Editing an antibody Fv against a Comamonadaceae discoidin domain-containing protein

The Fv covered a patch of strands and flanking loops on a discoidin domain-containing protein from Comamonadaceae. This surface mixed hydrophobic side chains with charged groups and accessible backbone.

Target sequence: MAAVRLGHTERVQRYAVTSSFDQVPRDPKDWQFQGSNDGSTWTTLDTQSDQAFAKRVELKTYAIANPASYRYYRLKITANNGDDTFTDLSELGLLFSRPQ

Starting Fv: VH: QVQLKQSGPGLVQPSQSLSITCTVSGFSLTGYLVHWVRQSPGKGLEWLGVILNERDTYYNTPFTSRLSINKDNSKSQVFFKMNSLQSNDTAIYYCARSSRYRPYALDYWGQGTLVTVSA VL: DILLTQSPVILSVSPGERVSFSCRASQSVFMFFHWYQQRTNGSPRLLIKYLSTLADGIPSRFSGSGSGTDFTLSINSVESEDIADYYCQQYGNNLITFGAGTKLELK

Here is the predicted structure of the unmutated complex.
Amino acid sequence: MAAVRLGHTERVQRYAVTSSFDQVPRDPKDWQFQGSNDGSTWTTLDTQSDQAFAKRVELKTYAIANPASYRYYRLKITANNGDDTFTDLSELGLLFSRPQ
Amino acid sequence: QVQLKQSGPGLVQPSQSLSITCTVSGFSLTGYLVHWVRQSPGKGLEWLGVILNERDTYYNTPFTSRLSINKDNSKSQVFFKMNSLQSNDTAIYYCARSSRYRPYALDYWGQGTLVTVSA
Amino acid sequence: DILLTQSPVILSVSPGERVSFSCRASQSVFMFFHWYQQRTNGSPRLLIKYLSTLADGIPSRFSGSGSGTDFTLSINSVESEDIADYYCQQYGNNLITFGAGTKLELK
Repeated sequence: MAAVRLGHTERVQRYAVTSSFDQVPRDPKDWQFQGSNDGSTWTTLDTQSDQAFAKRVELKTYAIANPASYRYYRLKITANNGDDTFTDLSELGLLFSRPQ
Repeated sequence: QVQLKQSGPGLVQPSQSLSITCTVSGFSLTGYLVHWVRQSPGKGLEWLGVILNERDTYYNTPFTSRLSINKDNSKSQVFFKMNSLQSNDTAIYYCARSSRYRPYALDYWGQGTLVTVSA
Repeated sequence: DILLTQSPVILSVSPGERVSFSCRASQSVFMFFHWYQQRTNGSPRLLIKYLSTLADGIPSRFSGSGSGTDFTLSINSVESEDIADYYCQQYGNNLITFGAGTKLELK
């Protein structure tokens, strides 16, 4: 599970998941991208299944249909690509929406 | 103490090959990425490629046909080879490191190798 | 490719002044955006990572901000050791590109 704490709430419109340089079976496959304001109560913002990464350190991006403002964001990984023990990723990236 | 030390020739004839060795200390190559970046007055900083492990080497598209990056983990060395150099390949060539969790944040750089391709 | 446009090309300042460096991306790059410092005859040095996080050993007079396509590096009180070229970097499209740089010089 990867998480990001922000200094204030932000509205995230898109996020990115970057595969690690470790072996492919450790890549995230199924996950929920979630937001929270207290770090305890989480709202699911996007659910992905059967994801795969063609290369090491490959960045893939995902849109959030109904963005809202949260102080915390996390990737709750529920399955990997076949490793019995480990799940790994390089980066979780966020694209913020700023009021004009 | 993390160090990347570069060696290799500085003057190259047109159409010849460039070879640079980057010798690292203070970290293990098996845990890090090594990138190659060049710097020229005309194009500034250009990313050339990266080696992650024995089977995962990626090149910037314009260089794919003439660039080869290899490494020897036991010698702590990364080898850069670029073929068919022309005058516009004159630049300072750098090796630079990044970690697995920050793969494109180049936190330590070699001293650079000035490569001049004679006219 | 994502283009990074840095402005101005040259900043001339006196010690103690506040200065800001601009970098604009041709499309959104997420938080996959870093700044580098390069002193004369030196190699690039990682200065700020992920928009606003100072790299290890970087003085607190440096700060970074921005979102989406518009990014700013600031020095709140310039010191003589800050005389250098400054470069922005992005990789939001799986391809590393750099800006052309802004030179900071003393008046």

Numbering ran sequentially along each chain, not by an antibody scheme. All structures and binding effects here were computed and would need confirming by experiment. Each round edited the best design so far, called the template.

1. Heavy-chain P103E replaced a CDR-H3 proline that rested against target V57, S90 and E91. Put simply, the edit was predicted to make the Fv stick far less tightly. No reliable pose emerged, but an acid beside target E91 was plausibly repelled, and the loop may have missed proline's rigidity.

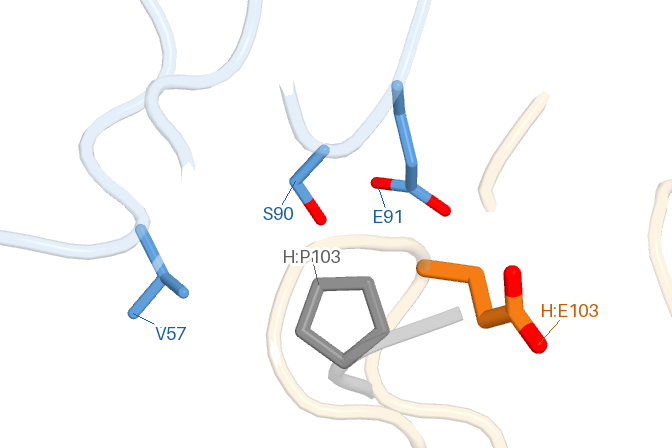
Heavy-chain P103E overlaid on the template's pose, with the old side chain gray, the new one orange, and target V57, S90 and E91 blue. Here and below, any dashes link polar atoms that lie close in one sampled model; the text goes by what most predictions agree on, which may be fewer bonds.

2. Heavy-chain L52W changed a leucine touching target F21, R56 and V57, while light-chain N94L removed an asparagine hydrogen-bonded to the backbone of target L59. With both in place, the template remained the better predicted binder. The variant's placement was uncertain. Tryptophan may have crowded its site, though neither edit was isolated.

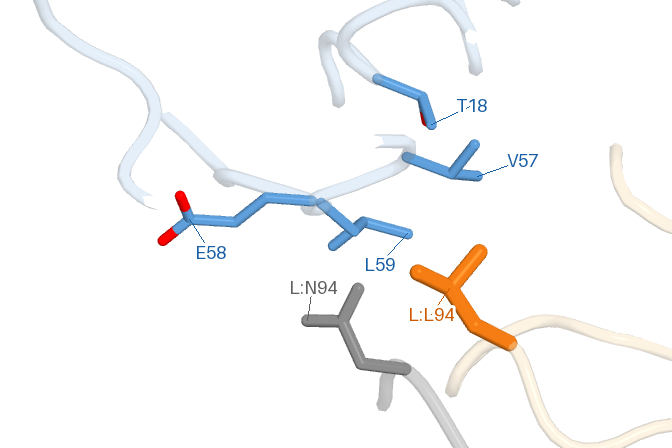
Light-chain N94L with target T18, V57, E58 and L59.

3. Heavy-chain P103Y replaced the proline over target V57, S90 and E91, and light-chain F30L replaced a CDR-L1 ring spanning target R14, Y15, A16, T61, L94 and L95. The computed verdict: a large regression from the template. Without a trustworthy pose, crowding by tyrosine and poorer coverage by leucine were both possible explanations.

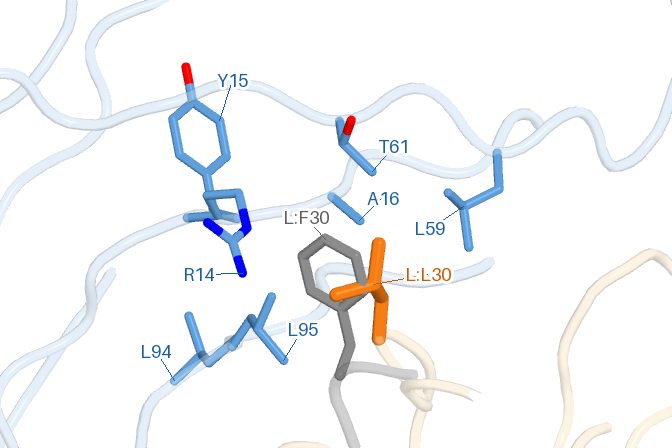
Light-chain F30L with target R14, Y15, A16, L59, T61, L94 and L95.

4. Heavy-chain R100S shortened a CDR-H3 arginine that lay against target F21, salt-bridged target D22 and made a backbone hydrogen bond to target S90. In short, the modelled Fv held on less tightly. Its pose was unresolved, but serine was probably too short to cover F21 and offered D22 no countercharge.

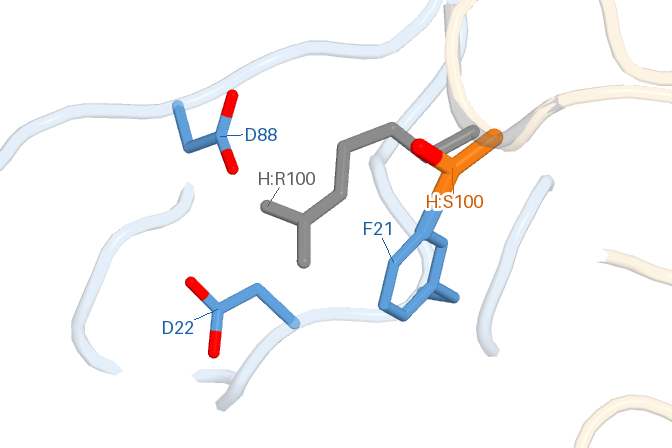
Heavy-chain R100S with target F21, D22 and D88.

5. In CDR-L3, light-chain Y91I removed a tyrosine hydrogen-bonded to target E91, and light-chain G92R replaced a glycine grazing target L59. Had these edits gone ahead, predicted binding would have fallen far below the template's. No dependable pose showed whether the missing hydroxyl or the added bulk mattered more.

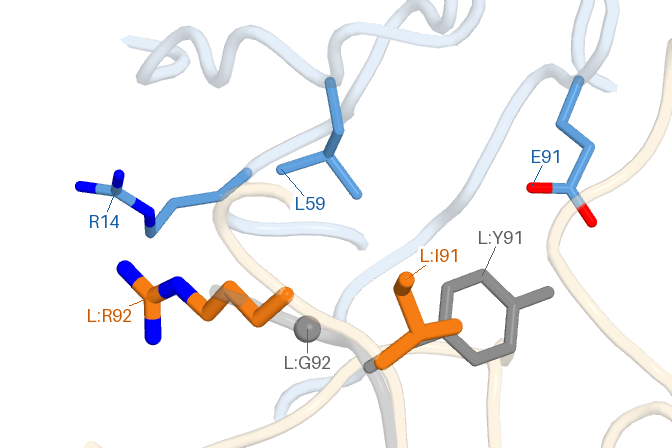
Light-chain Y91I and G92R overlaid on the template's pose, with target R14, L59 and E91.

6. Heavy-chain R100Q neutralized the partner of target D22, and light-chain N94T altered the residue bonded to target L59's backbone. The result for modelled binding: a step back from the template. The new contacts were uncertain. Losing the salt bridge would fit round 4, although the threonine could have contributed.

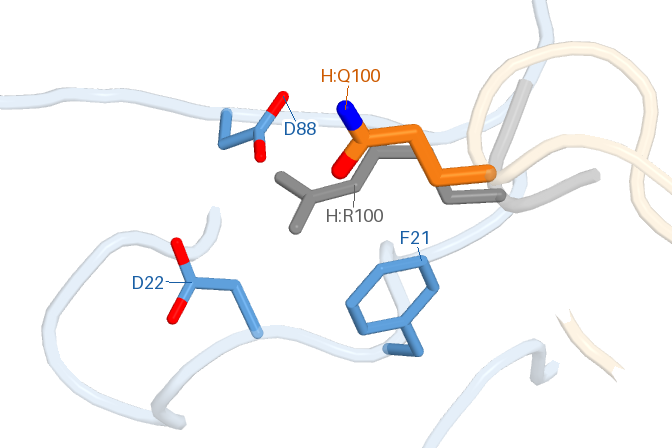
Heavy-chain R100Q with target F21, D22 and D88.

7. Light-chain N94V changed only the asparagine that touched target L59 and bonded to its backbone. Simply put, the Fv was expected to stick about as before, and the template stayed. Valine made no lasting contact, and heavy-chain Y104 lost its bond to target V57's backbone. New CDR-L1 packing against target V4, L92 and G93 perhaps compensated.

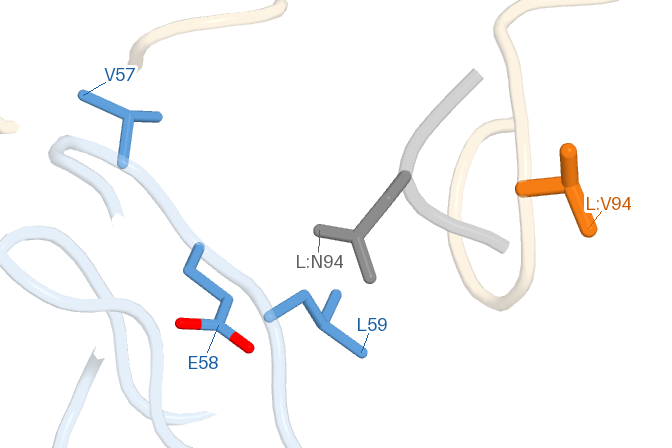
Light-chain N94V with target V57, E58 and L59.

8. Light-chain F32E replaced a ring seated among target A16, L59, E91 and G93. With this edit made, the template was by far the better predicted binder. The variant found no convincing pose. Glutamate probably sacrificed hydrophobic packing while bringing a like charge close to target E91.

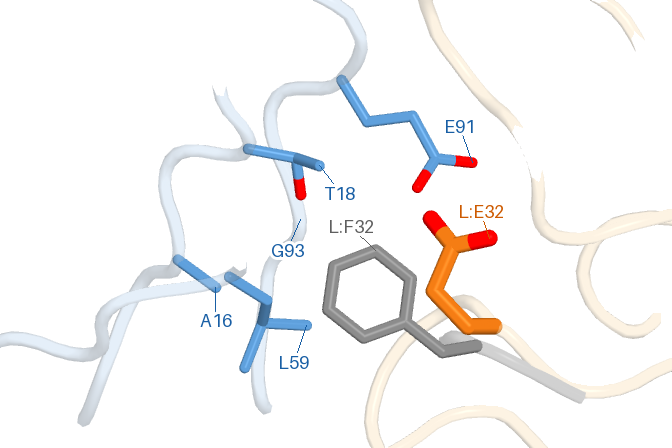
Light-chain F32E overlaid on the template's pose, with target A16, T18, L59, E91 and G93.

9. Heavy-chain L33F enlarged a CDR-H1 leucine touching target F21, while light-chain F32I replaced the ring among target A16, L59, E91 and G93. The prediction: a large setback for binding. No pose was secure. Hydrophobicity alone may not have substituted for the light-chain ring, but the heavy-chain edit could equally have caused crowding.

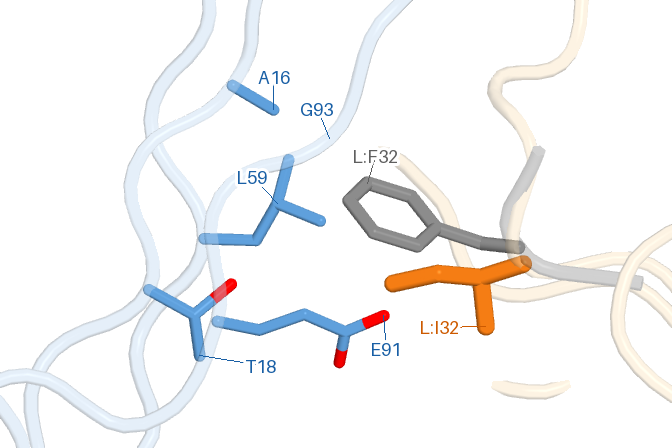
Light-chain F32I with target A16, T18, L59, E91 and G93.

10. Light-chain Y91F deleted just the hydroxyl from the tyrosine that touched and hydrogen-bonded target E91. In plain terms, the computed grip weakened. Although the pose was uncertain, so small a change suggested that the polar link to this glutamate mattered.

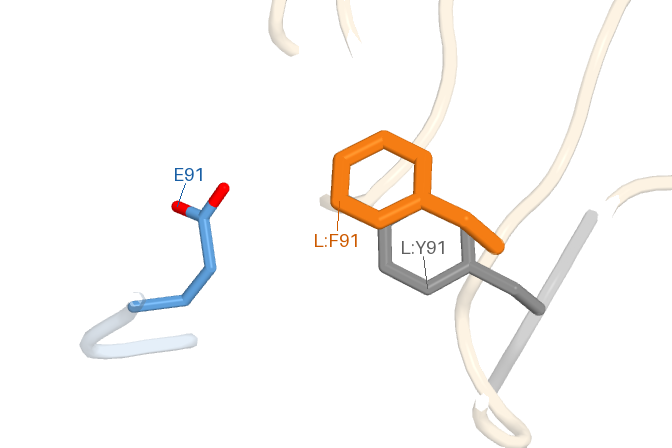
Light-chain Y91F with target E91.

11. Heavy-chain R102S replaced a CDR-H3 arginine that only brushed target E91, and light-chain N93D changed a CDR-L3 residue with no persistent target contact. Once these went in, the template was outperformed in predicted binding, so both were carried forward. Neither new residue steadily touched the target, leaving the gain unexplained by contacts and the credit undivided.

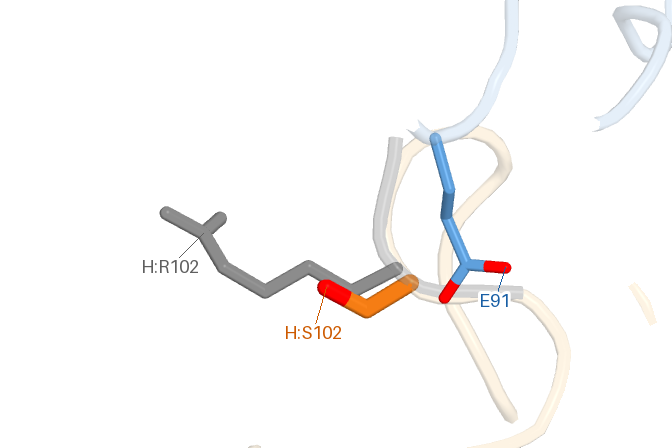
Heavy-chain R102S with target E91.

12. Heavy-chain P103S removed the proline against target V57, S90 and E91, and light-chain Y91N shortened the tyrosine bonded to that same glutamate. The modelled outcome: a steep decline from the new template. No reliable pose was found. Serine may have loosened CDR-H3, or asparagine, though polar, may have fallen short of target E91.

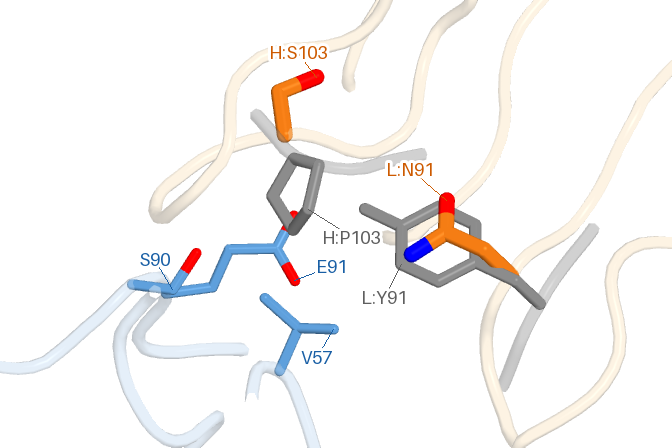
Heavy-chain P103S and light-chain Y91N overlaid on the template's pose, with target V57, S90 and E91.

13. Light-chain Y91R exchanged the tyrosine hydrogen-bonded to target E91 for arginine. Put simply, the Fv was predicted to stick more tightly, and the edit joined the template. Arginine salt-bridged target E91 and lay against target L59, which light-chain N94 no longer contacted. Light-chain F32 and S67 gained contacts with target L92 and F96, respectively. A long, positive side chain probably suited the glutamate better than a neutral hydroxyl did.

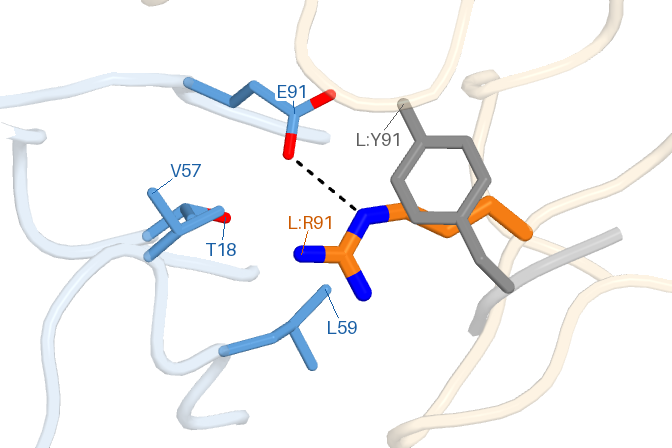
Light-chain Y91R with target T18, V57, L59 and E91.

14. Light-chain N94T replaced an asparagine that by then had no stable target contact. Had it been adopted, it would have roughly matched the template's computed binding, so the template stayed. Threonine also remained off the target, which likely explained the indifference.

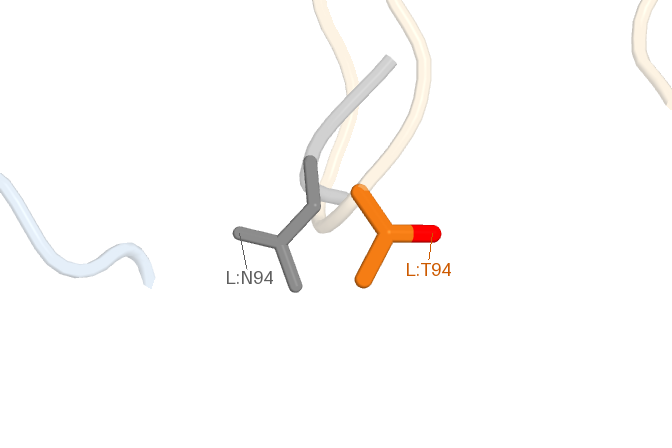
Light-chain N94T, with no target residue near enough to draw.

15. Heavy-chain L52V trimmed the CDR-H2 leucine touching target F21, R56 and V57. The verdict on predicted binding: an improvement on the template, and it was kept. Valine retained target F21 and V57 but released R56. Heavy-chain L33 now reached target V57, while heavy-chain D56 touched target K55 and hydrogen-bonded target R56's backbone. The smaller side chain apparently let its neighbours settle closer.

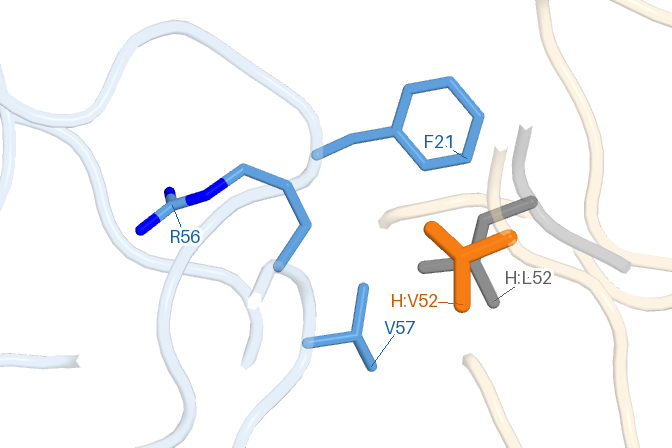
Heavy-chain L52V with target F21, R56 and V57.

16. Heavy-chain G31S added a side chain where CDR-H1 skimmed target F21. In short, the modelled Fv stuck about as well as before, and the edit was not retained. Serine likewise only skimmed F21. Heavy-chain Y101 gained a hydrogen bond to target D88, without evident benefit.

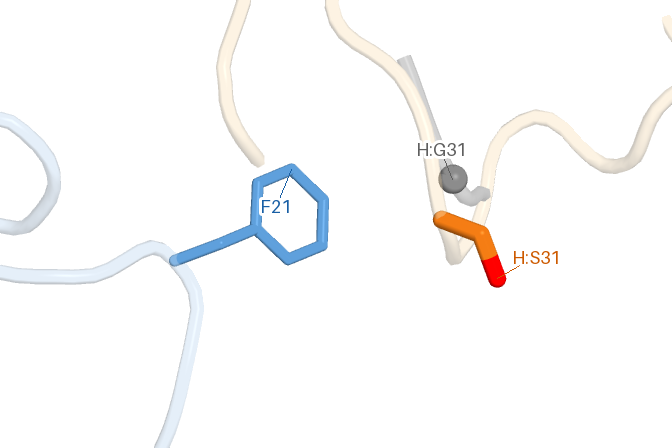
Heavy-chain G31S with target F21.

17. Heavy-chain L33M changed the leucine on target F21 and V57, and light-chain F30V shrank the ring covering target R14, Y15, A16, T61, G93, L94 and L95. With both made, the template remained much the better predicted binder. Methionine kept both contacts, whereas valine lost target R14, Y15 and T61, and heavy-chain Y58 lost its bond to target E58's backbone. Reduced coverage seemed the likelier cause, though it was not isolated.

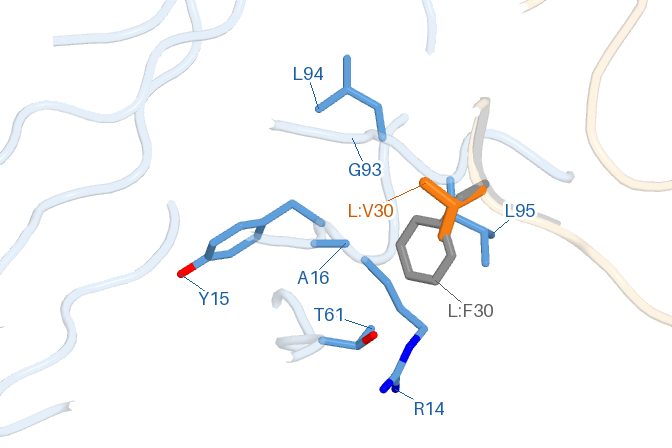
Light-chain F30V with target R14, Y15, A16, T61, G93, L94 and L95.

The best design overall was the template from round 15, carrying heavy-chain L52V and R102S with light-chain Y91R and N93D. It was predicted to bind far better than the starting Fv, with a confidently modelled interface.

Final Fv: VH: QVQLKQSGPGLVQPSQSLSITCTVSGFSLTGYLVHWVRQSPGKGLEWLGVIVNERDTYYNTPFTSRLSINKDNSKSQVFFKMNSLQSNDTAIYYCARSSRYSPYALDYWGQGTLVTVSA VL: DILLTQSPVILSVSPGERVSFSCRASQSVFMFFHWYQQRTNGSPRLLIKYLSTLADGIPSRFSGSGSGTDFTLSINSVESEDIADYYCQQRGDNLITFGAGTKLELK

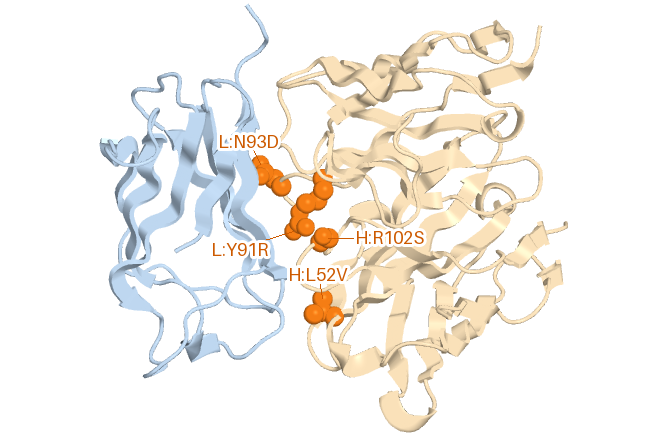
The whole final complex, with the target pale blue, the Fv pale orange and side chains differing from the start as orange spheres.

The predictions favored positive partners for two target acids: arginine at light-chain 91 for E91, and at heavy-chain 100 for D22. They also favored a compact hydrophobic residue at heavy-chain 52, against target F21 and V57, with heavy-chain D56 and Y58 bonding to the nearby target backbone. Heavy-chain S102 and light-chain D93 helped as a pair, for unclear reasons.

The favored designs kept heavy-chain P103 and the aromatic light-chain F30 and F32 over the target's strands, although much of that evidence came from paired edits. Light-chain 94 and heavy-chain 31 tolerated modest changes. The things to avoid, on these predictions, were acids beside target E91, short or nonpolar replacements for the partners of target E91 and D22, and probably smaller side chains in place of the CDR-L1 rings.